# Minibinder design against an actinomycete DUF1876 domain-containing protein

The binder covered a surface of this DUF1876 domain-containing protein where β-strands ran alongside a helix, mixing small hydrophobic patches with charged and polar side chains. All structures and binding effects here came from computation, not experiment.

Target sequence: MDGKNWSVDISIDEHDTQTRSTARLHTVESTIVGVGLARRNPVDRNVPSIGDELATARALADLAHQLIDSTVGDIEAVTHARAHLTQ

Starting minibinder and first lead: MPMTDDELYDALVAVFDAMVVGGRAGDPGLRRRARELIREFRRYDRWSDDVREAARLVARALR

Here is the predicted structure of the unmutated complex.
């Protein structure tokens, strides 16, 4: 009845000098974004998946970090609002 | 002696990796290193787009 579905989109941009992976978590209220980078060098240019995988792993870790920070921010906002009401 | 573009990039990514992927964002030594790198980044306005992006991510990991 009240299940929630969130989705994560991964976009990979392979540039000459680096690969950037962007992980977007879509919630009901917002989109939370993690970004990961991997330097491309001559050896890696022939095996693109190395950069893709590393950048994506970093993006997912960053997304998790941003999600936790979002939770901390929400708690702090409620605390400040409650404090203002009692003053 | 100023850091090169490649040196700053590598240092920023290494700190990001340790703080975010390694789960050590609260480590005082890593946070001090991150602030030193951001200070170097802000000293000049001629860094590559790669460095600018890495610096933005490290700054966000600091808060």
């Amino acid at each position: 009845m009240d299940g929630k579905n969130w989705s994560v989109d991964i976009s990979i941009d392979e540039h000459d000098t680096q690969t950037r992976s962007t992980a977007r978590l879509h919630t009901v209220e917002s989109t939370i974004v993690g970004v990961g980078l991997a330097r491309r060098n001559p050896v890696d240019r022939n095996v693109p998946s190395i950069g893709d995988e590393l950048a994506t792993a970093r993006a997912l870790a960053d997304l998790a970090h941003q999600l936790i920070d979002s939770t901390v921010g929400d708690i702090e906002a409620v605390t400040h609002a409650r404090a203002h009401l009692t003053q | 002696m100023p850091m090169t573009d490649d040196e700053l990039y590598d240092a920023l990514v290494a700190v990001f990796d340790a703080m975010v992927v390694g789960g050590r964002a609260g480590d005082p030594g890593l946070r001090r290193r991150a602030r030193e790198l951001i200070r170097e980044f802000r000293r000049y306005d001629r860094w590559s787009d790669d460095v600018r992006e890495a610096a933005r991510l490290v700054a966000r990991a600091l808060r």

## Round 1: D50I, E53Q, L57V, A61S

With D50I, E53Q, L57V and A61S in helix 3, the binder scored below the starting design. D50 had hydrogen-bonded to target T17 and Q18, E53 had paired with target R20, and L57 had rested on target V35 and L37. The variant could not be placed reliably; lost charge and packing were plausible causes, but no edit was isolated.

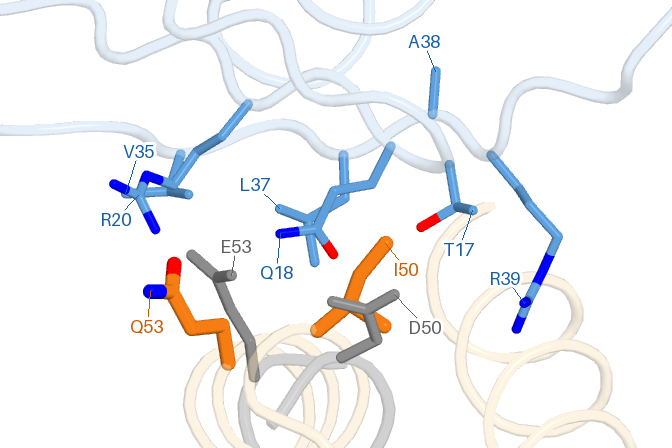
E53Q and D50I near target T17, Q18 and R20, with old side chains gray, new ones orange and target residues blue. Each close-up shows one of several predicted models, with close polar atoms joined by dashes; the text follows the consensus of the predictions, so the two can differ.

## Round 2: D6I, V20E, V21A, R60K

Predicted affinity was far lower after D6I, V20E and V21A in helix 1 and R60K in helix 3. D6 and R60 had formed salt bridges with target R39 and D62, respectively, while both valines lay against the target helix. No dependable pose emerged, though a glutamate beside target D62 may have been repelled.

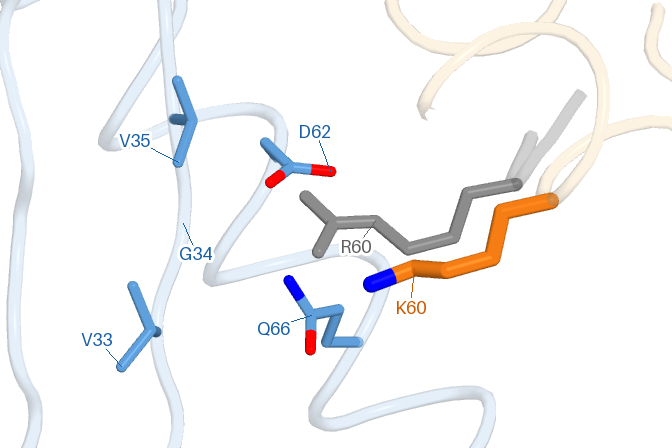
R60K near target V33, D62 and Q66.

## Round 3: Y9F

Y9F, in helix 1, scored far below the current lead. The tyrosine had hydrogen-bonded to target Q18 and leaned on target R39. Phenylalanine lacks the hydroxyl, suggesting that the bond mattered, although the variant's binding mode was uncertain.

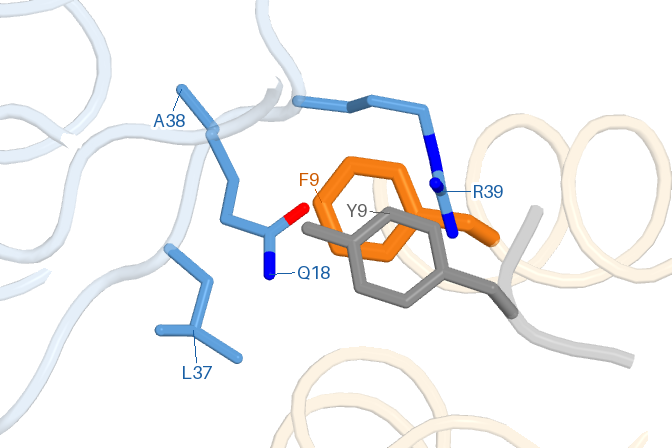
Y9F near target Q18 and R39.

## Round 4: D17E

The helix 1 edit D17E gave much lower predicted affinity. D17 had formed a salt bridge with target R58. Glutamate kept the charge but added a methylene, so reach may have mattered; there was no trustworthy pose to check.

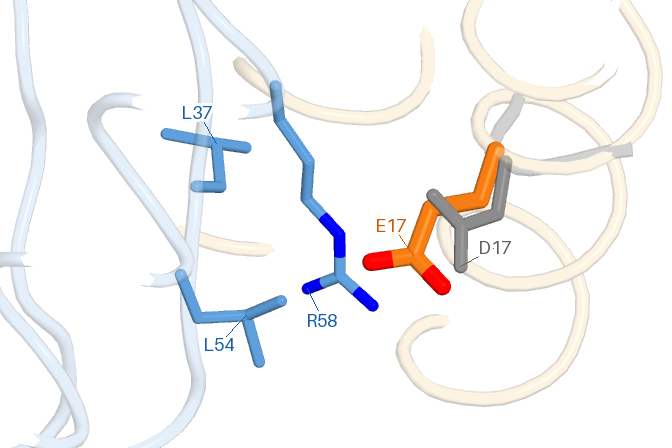
D17E, overlaid on the earlier pose, near target L37, L54 and R58.

## Round 5: Y9W

Y9W put the design far below the current lead. The larger ring may have fitted poorly where tyrosine had met target Q18 and R39, at least in this version of the binder, but its placement was unresolved.

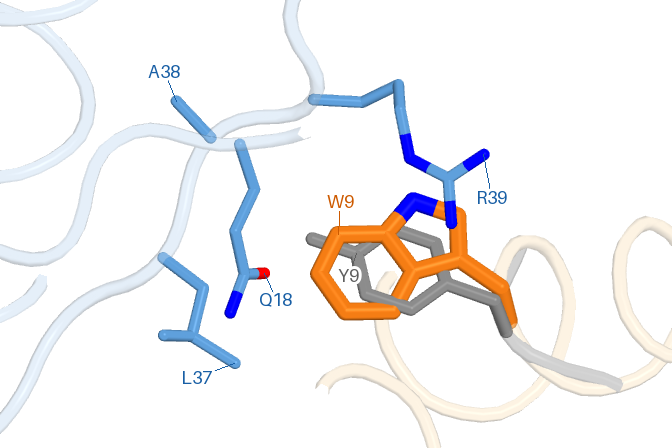
Y9W, overlaid on the earlier pose, near target Q18, A38 and R39.

## Round 6: F16K

F16K, in helix 1, left predicted affinity about unchanged and was not kept. Phenylalanine had rested against target D62; lysine formed a salt bridge with it and a hydrogen bond to the backbone of target V35. These gains may have been offset by lost packing, including that of binder V21 against target A61.

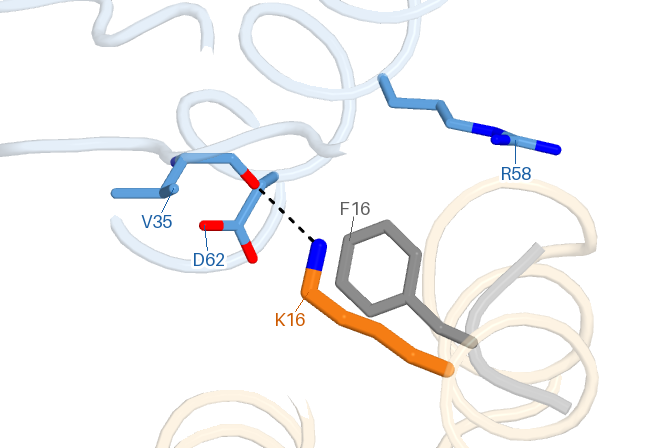
F16K near target V35, R58 and D62.

## Round 7: V21W

Predicted affinity was lower with V21W in helix 1. Valine had touched target R58 and A61, whereas tryptophan kept only A61. Although binder D17 gained packing against R58, the bulky ring apparently suited this spot less well.

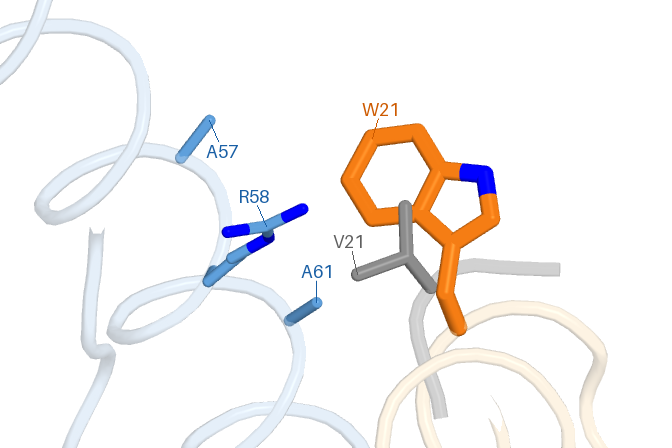
V21W near target A57, R58 and A61.

## Round 8: V20I

V20I, in helix 1, scored far above the starting design and became the current lead. Isoleucine retained valine's contacts with target A61 and D62 and also reached H65. Its extra carbon probably improved the fit against the target helix.

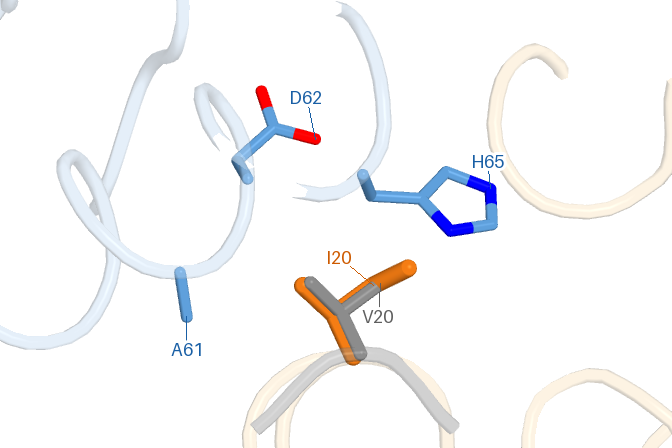
V20I near target A61, D62 and H65.

## Round 9: I20V, R56E, L57E, R60A

Combining I20V with R56E, L57E and R60A in helix 3 made predicted affinity far lower. The edits removed the binder's salt-bridge partner for target D62 and put a charge where leucine had covered target V35 and L37. Either could have hurt, but the variant lacked a reliable pose and the effects were inseparable.

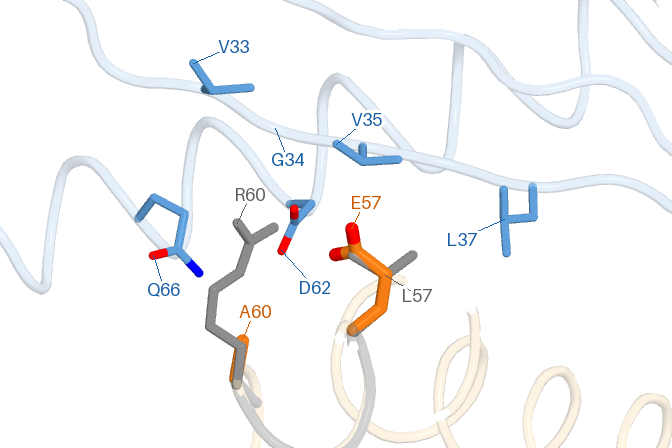
L57E and R60A, overlaid on the earlier pose, near target V35, L37 and D62.

## Round 10: V13Q

V13Q, in helix 1, gave higher predicted affinity and was carried forward. Valine had only grazed target R58, while glutamine hydrogen-bonded to the backbone of target L37, and binder F16 gained contact with R58. A longer, polar side chain seemed better able to span this gap.

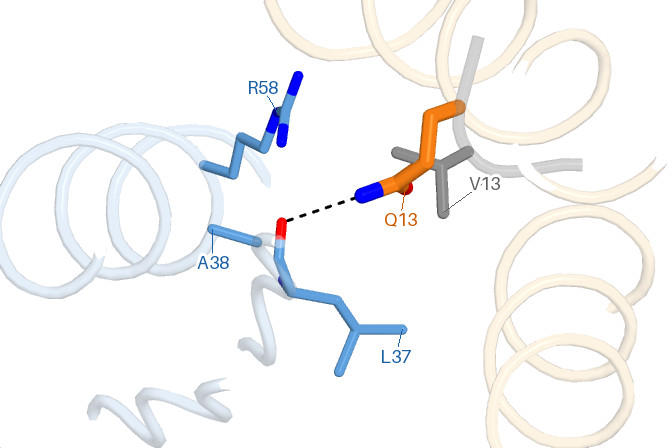
V13Q near target L37, A38 and R58.

## Round 11: F16W

F16W scored about level with the current lead and was set aside. Tryptophan lay against target R58 and D62, as phenylalanine had. Binder Q13 traded its backbone hydrogen bond for packing against R58, suggesting that this particular bond was replaceable.

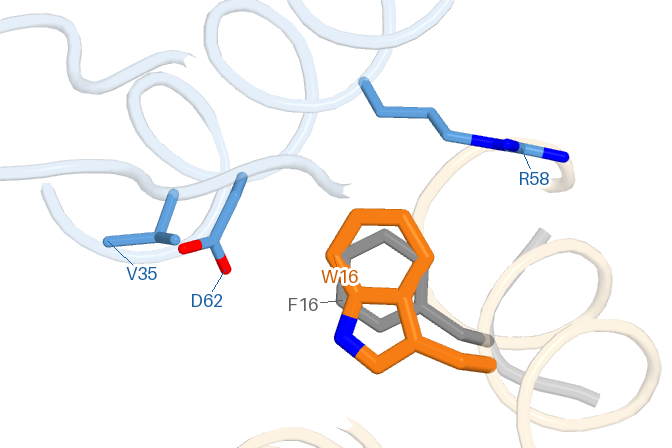
F16W near target V35, R58 and D62.

## Round 12: Y9W

Y9W, now alongside I20 and Q13, made little difference to predicted affinity and was not adopted. Tryptophan, whose ring NH can donate a hydrogen bond, preserved the contacts with target Q18 and R39 and added A38. The contrast with round 5 suggested that tolerance depended on the rest of the binder.

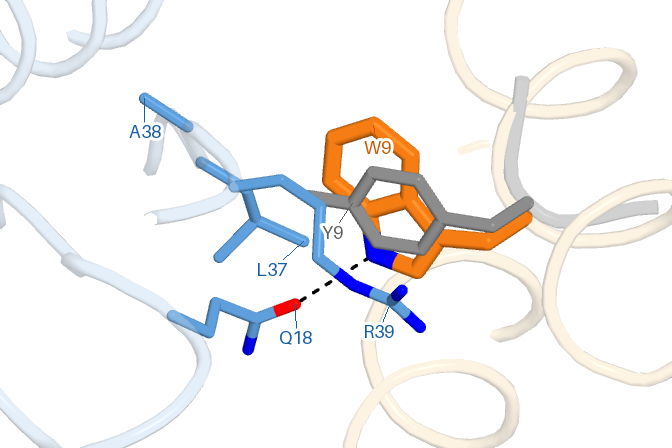
Y9W near target Q18, A38 and R39.

## Round 13: M1S, Y9W, F16W, E53D

Together, M1S, Y9W, F16W and E53D scored above the current lead, and all were kept. W9 added packing against target A38, and W16 stayed on target R58 and D62. The shorter D53 preserved glutamate's contacts with target Q18, R20 and L37, while S1, at the binder's tip, made no lasting contact. Neither tryptophan had helped alone, and the contacts did not reveal the source of the gain.

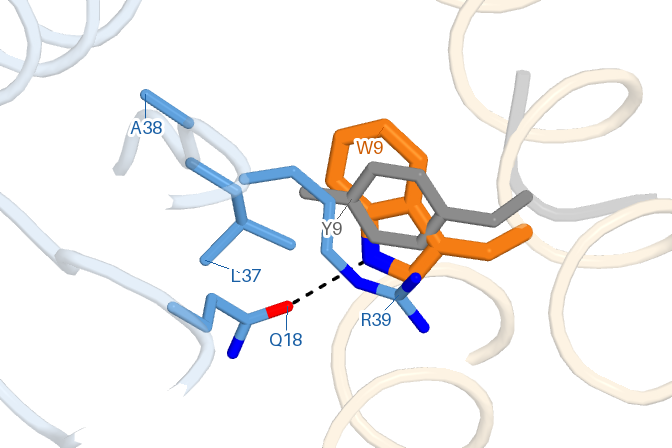
Y9W beside target Q18, L37, A38 and R39.

## Round 14: I20V

Predicted affinity held roughly steady with I20V, and I20 stayed. Valine lost target A61 but touched D62 and H65. Isoleucine's advantage in round 8 thus appeared to depend on context, perhaps because valine could now reach H65 too.

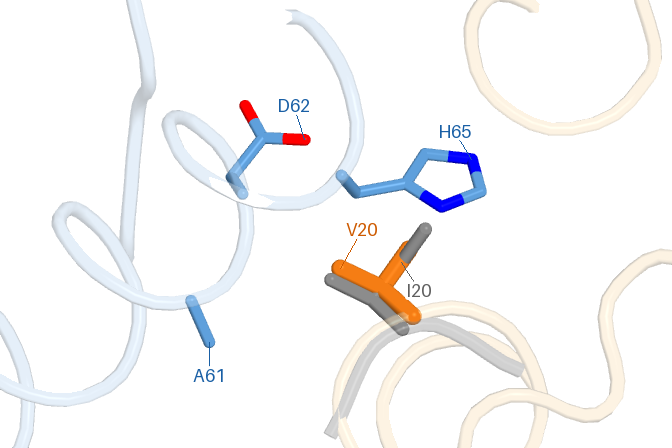
I20V near target A61, D62 and H65.

## Round 15: D6Q

D6Q, early in helix 1, scored on a par with the current lead and was not retained. A hydrogen bond replaced the salt bridge to target R39, so a neutral polar partner seemed sufficient here.

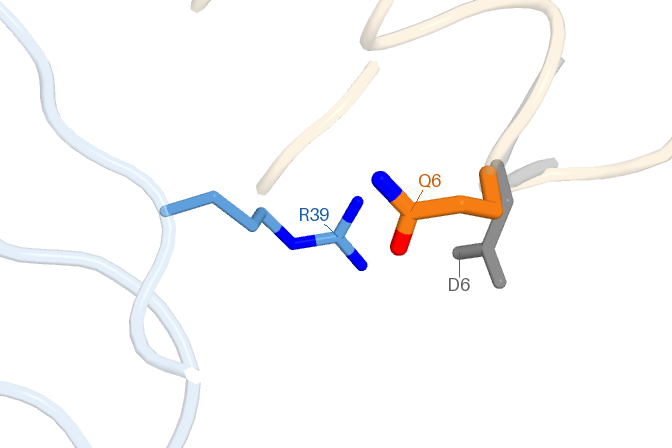
D6Q near target R39.

## Round 16: W16F, V51M, D53E, A61L

The set W16F, V51M, D53E and A61L had lower predicted affinity. E53 kept the salt bridge to target R20 but lost the hydrogen bond to Q18, and binder R60 lost its bond to the backbone of target V33. F16 kept tryptophan's partners, M51 made no stable contact, and L61 merely brushed target H65. The lost bonds may explain the drop, though no single edit could be blamed.

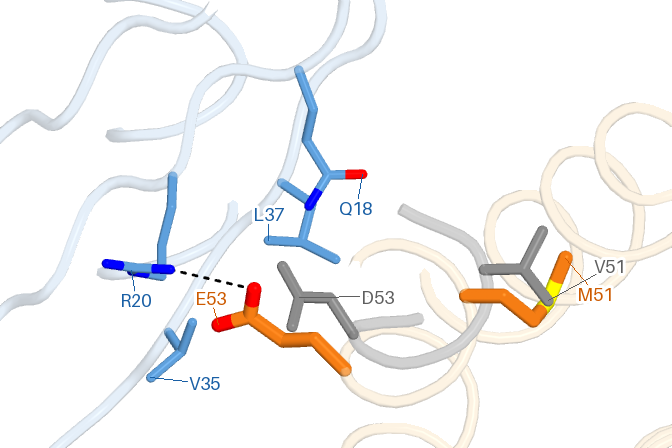
D53E and V51M with target Q18, R20, V35 and L37.

## Round 17: M19R, I20V, R46G, A59L

A variant carrying M19R, I20V, R46G and A59L scored far below the current lead. R19, in helix 1, skimmed target H65 and D69, and V20 kept isoleucine's partners. Neither G46, in a loop, nor L59, in helix 3, engaged the target. Yet binder W16 lost target R58, and binder R60 lost target V33 and Q66, hinting at an indirect shift in how the helices sat.

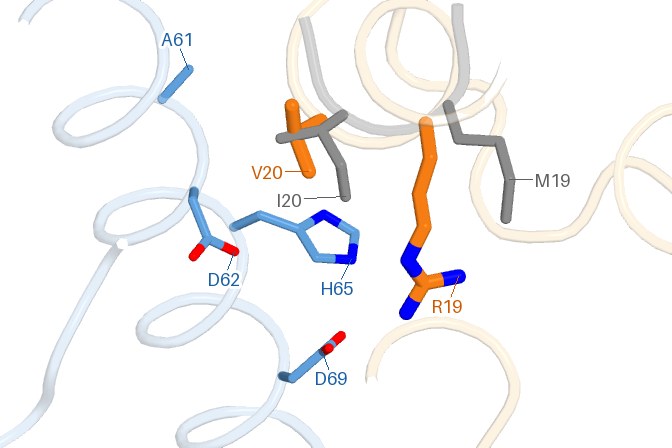
I20V and M19R near target A61, D62, H65 and D69.

## Round 18: W9Y, D17W, D50E, D53E

After W9Y, D17W, D50E and D53E, predicted affinity was much lower. D17W removed the charge that had paired with target R58, while D50E and D53E lengthened the acids facing target R39 and R20. Disrupted salt bridges were a reasonable guess, but no credible pose supported it.

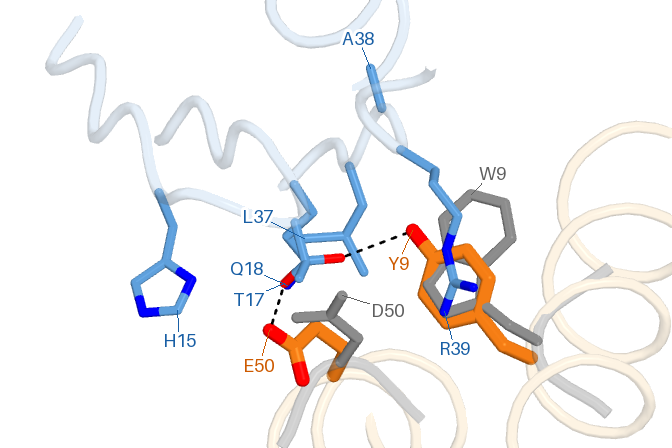
W9Y and D50E near target T17, Q18 and R39.

## The final design and what the target favored

The best design came from round 13. It carried M1S, Y9W, V13Q, F16W, V20I and E53D and scored far above the start.

Final sequence: SPMTDDELWDALQAVWDAMIVGGRAGDPGLRRRARELIREFRRYDRWSDDVRDAARLVARALR

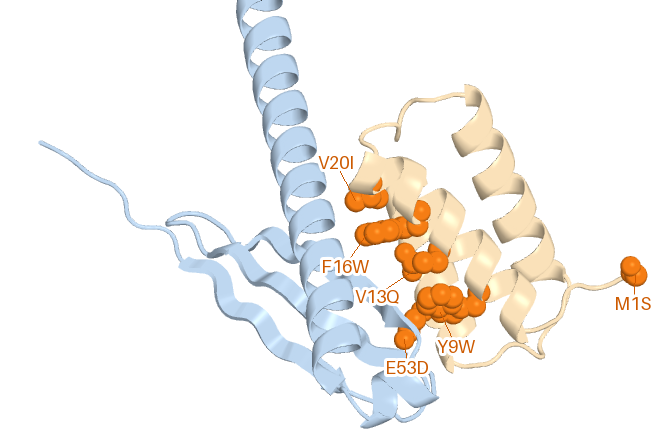
The final complex, with the target pale blue, the binder pale orange and side chains changed from the start as orange spheres.

Against the target helix, the predictions favored a branched hydrophobic residue at binder position 20, with isoleucine matching or beating valine. They also favored glutamine at 13 and aspartate at 17, both facing target R58. Binder position 16 accepted an aromatic ring or lysine beside target D62.

Along the target strands, the predictions favored an aromatic hydrogen-bond donor at binder position 9: tyrosine or, in later leads, tryptophan. Position 6 accepted aspartate or glutamine. Helix 3 supplied short acids at 50 and 53 for target Q18, R20 and R39, leucine at 57 for target V35 and L37, and arginine at 60 for target D62, although these positions were only edited in groups.

The predictions argued against phenylalanine at binder position 9, glutamate at 17 and tryptophan at 21. Less certainly, they disfavored acids at the hydrophobic positions 20 and 57.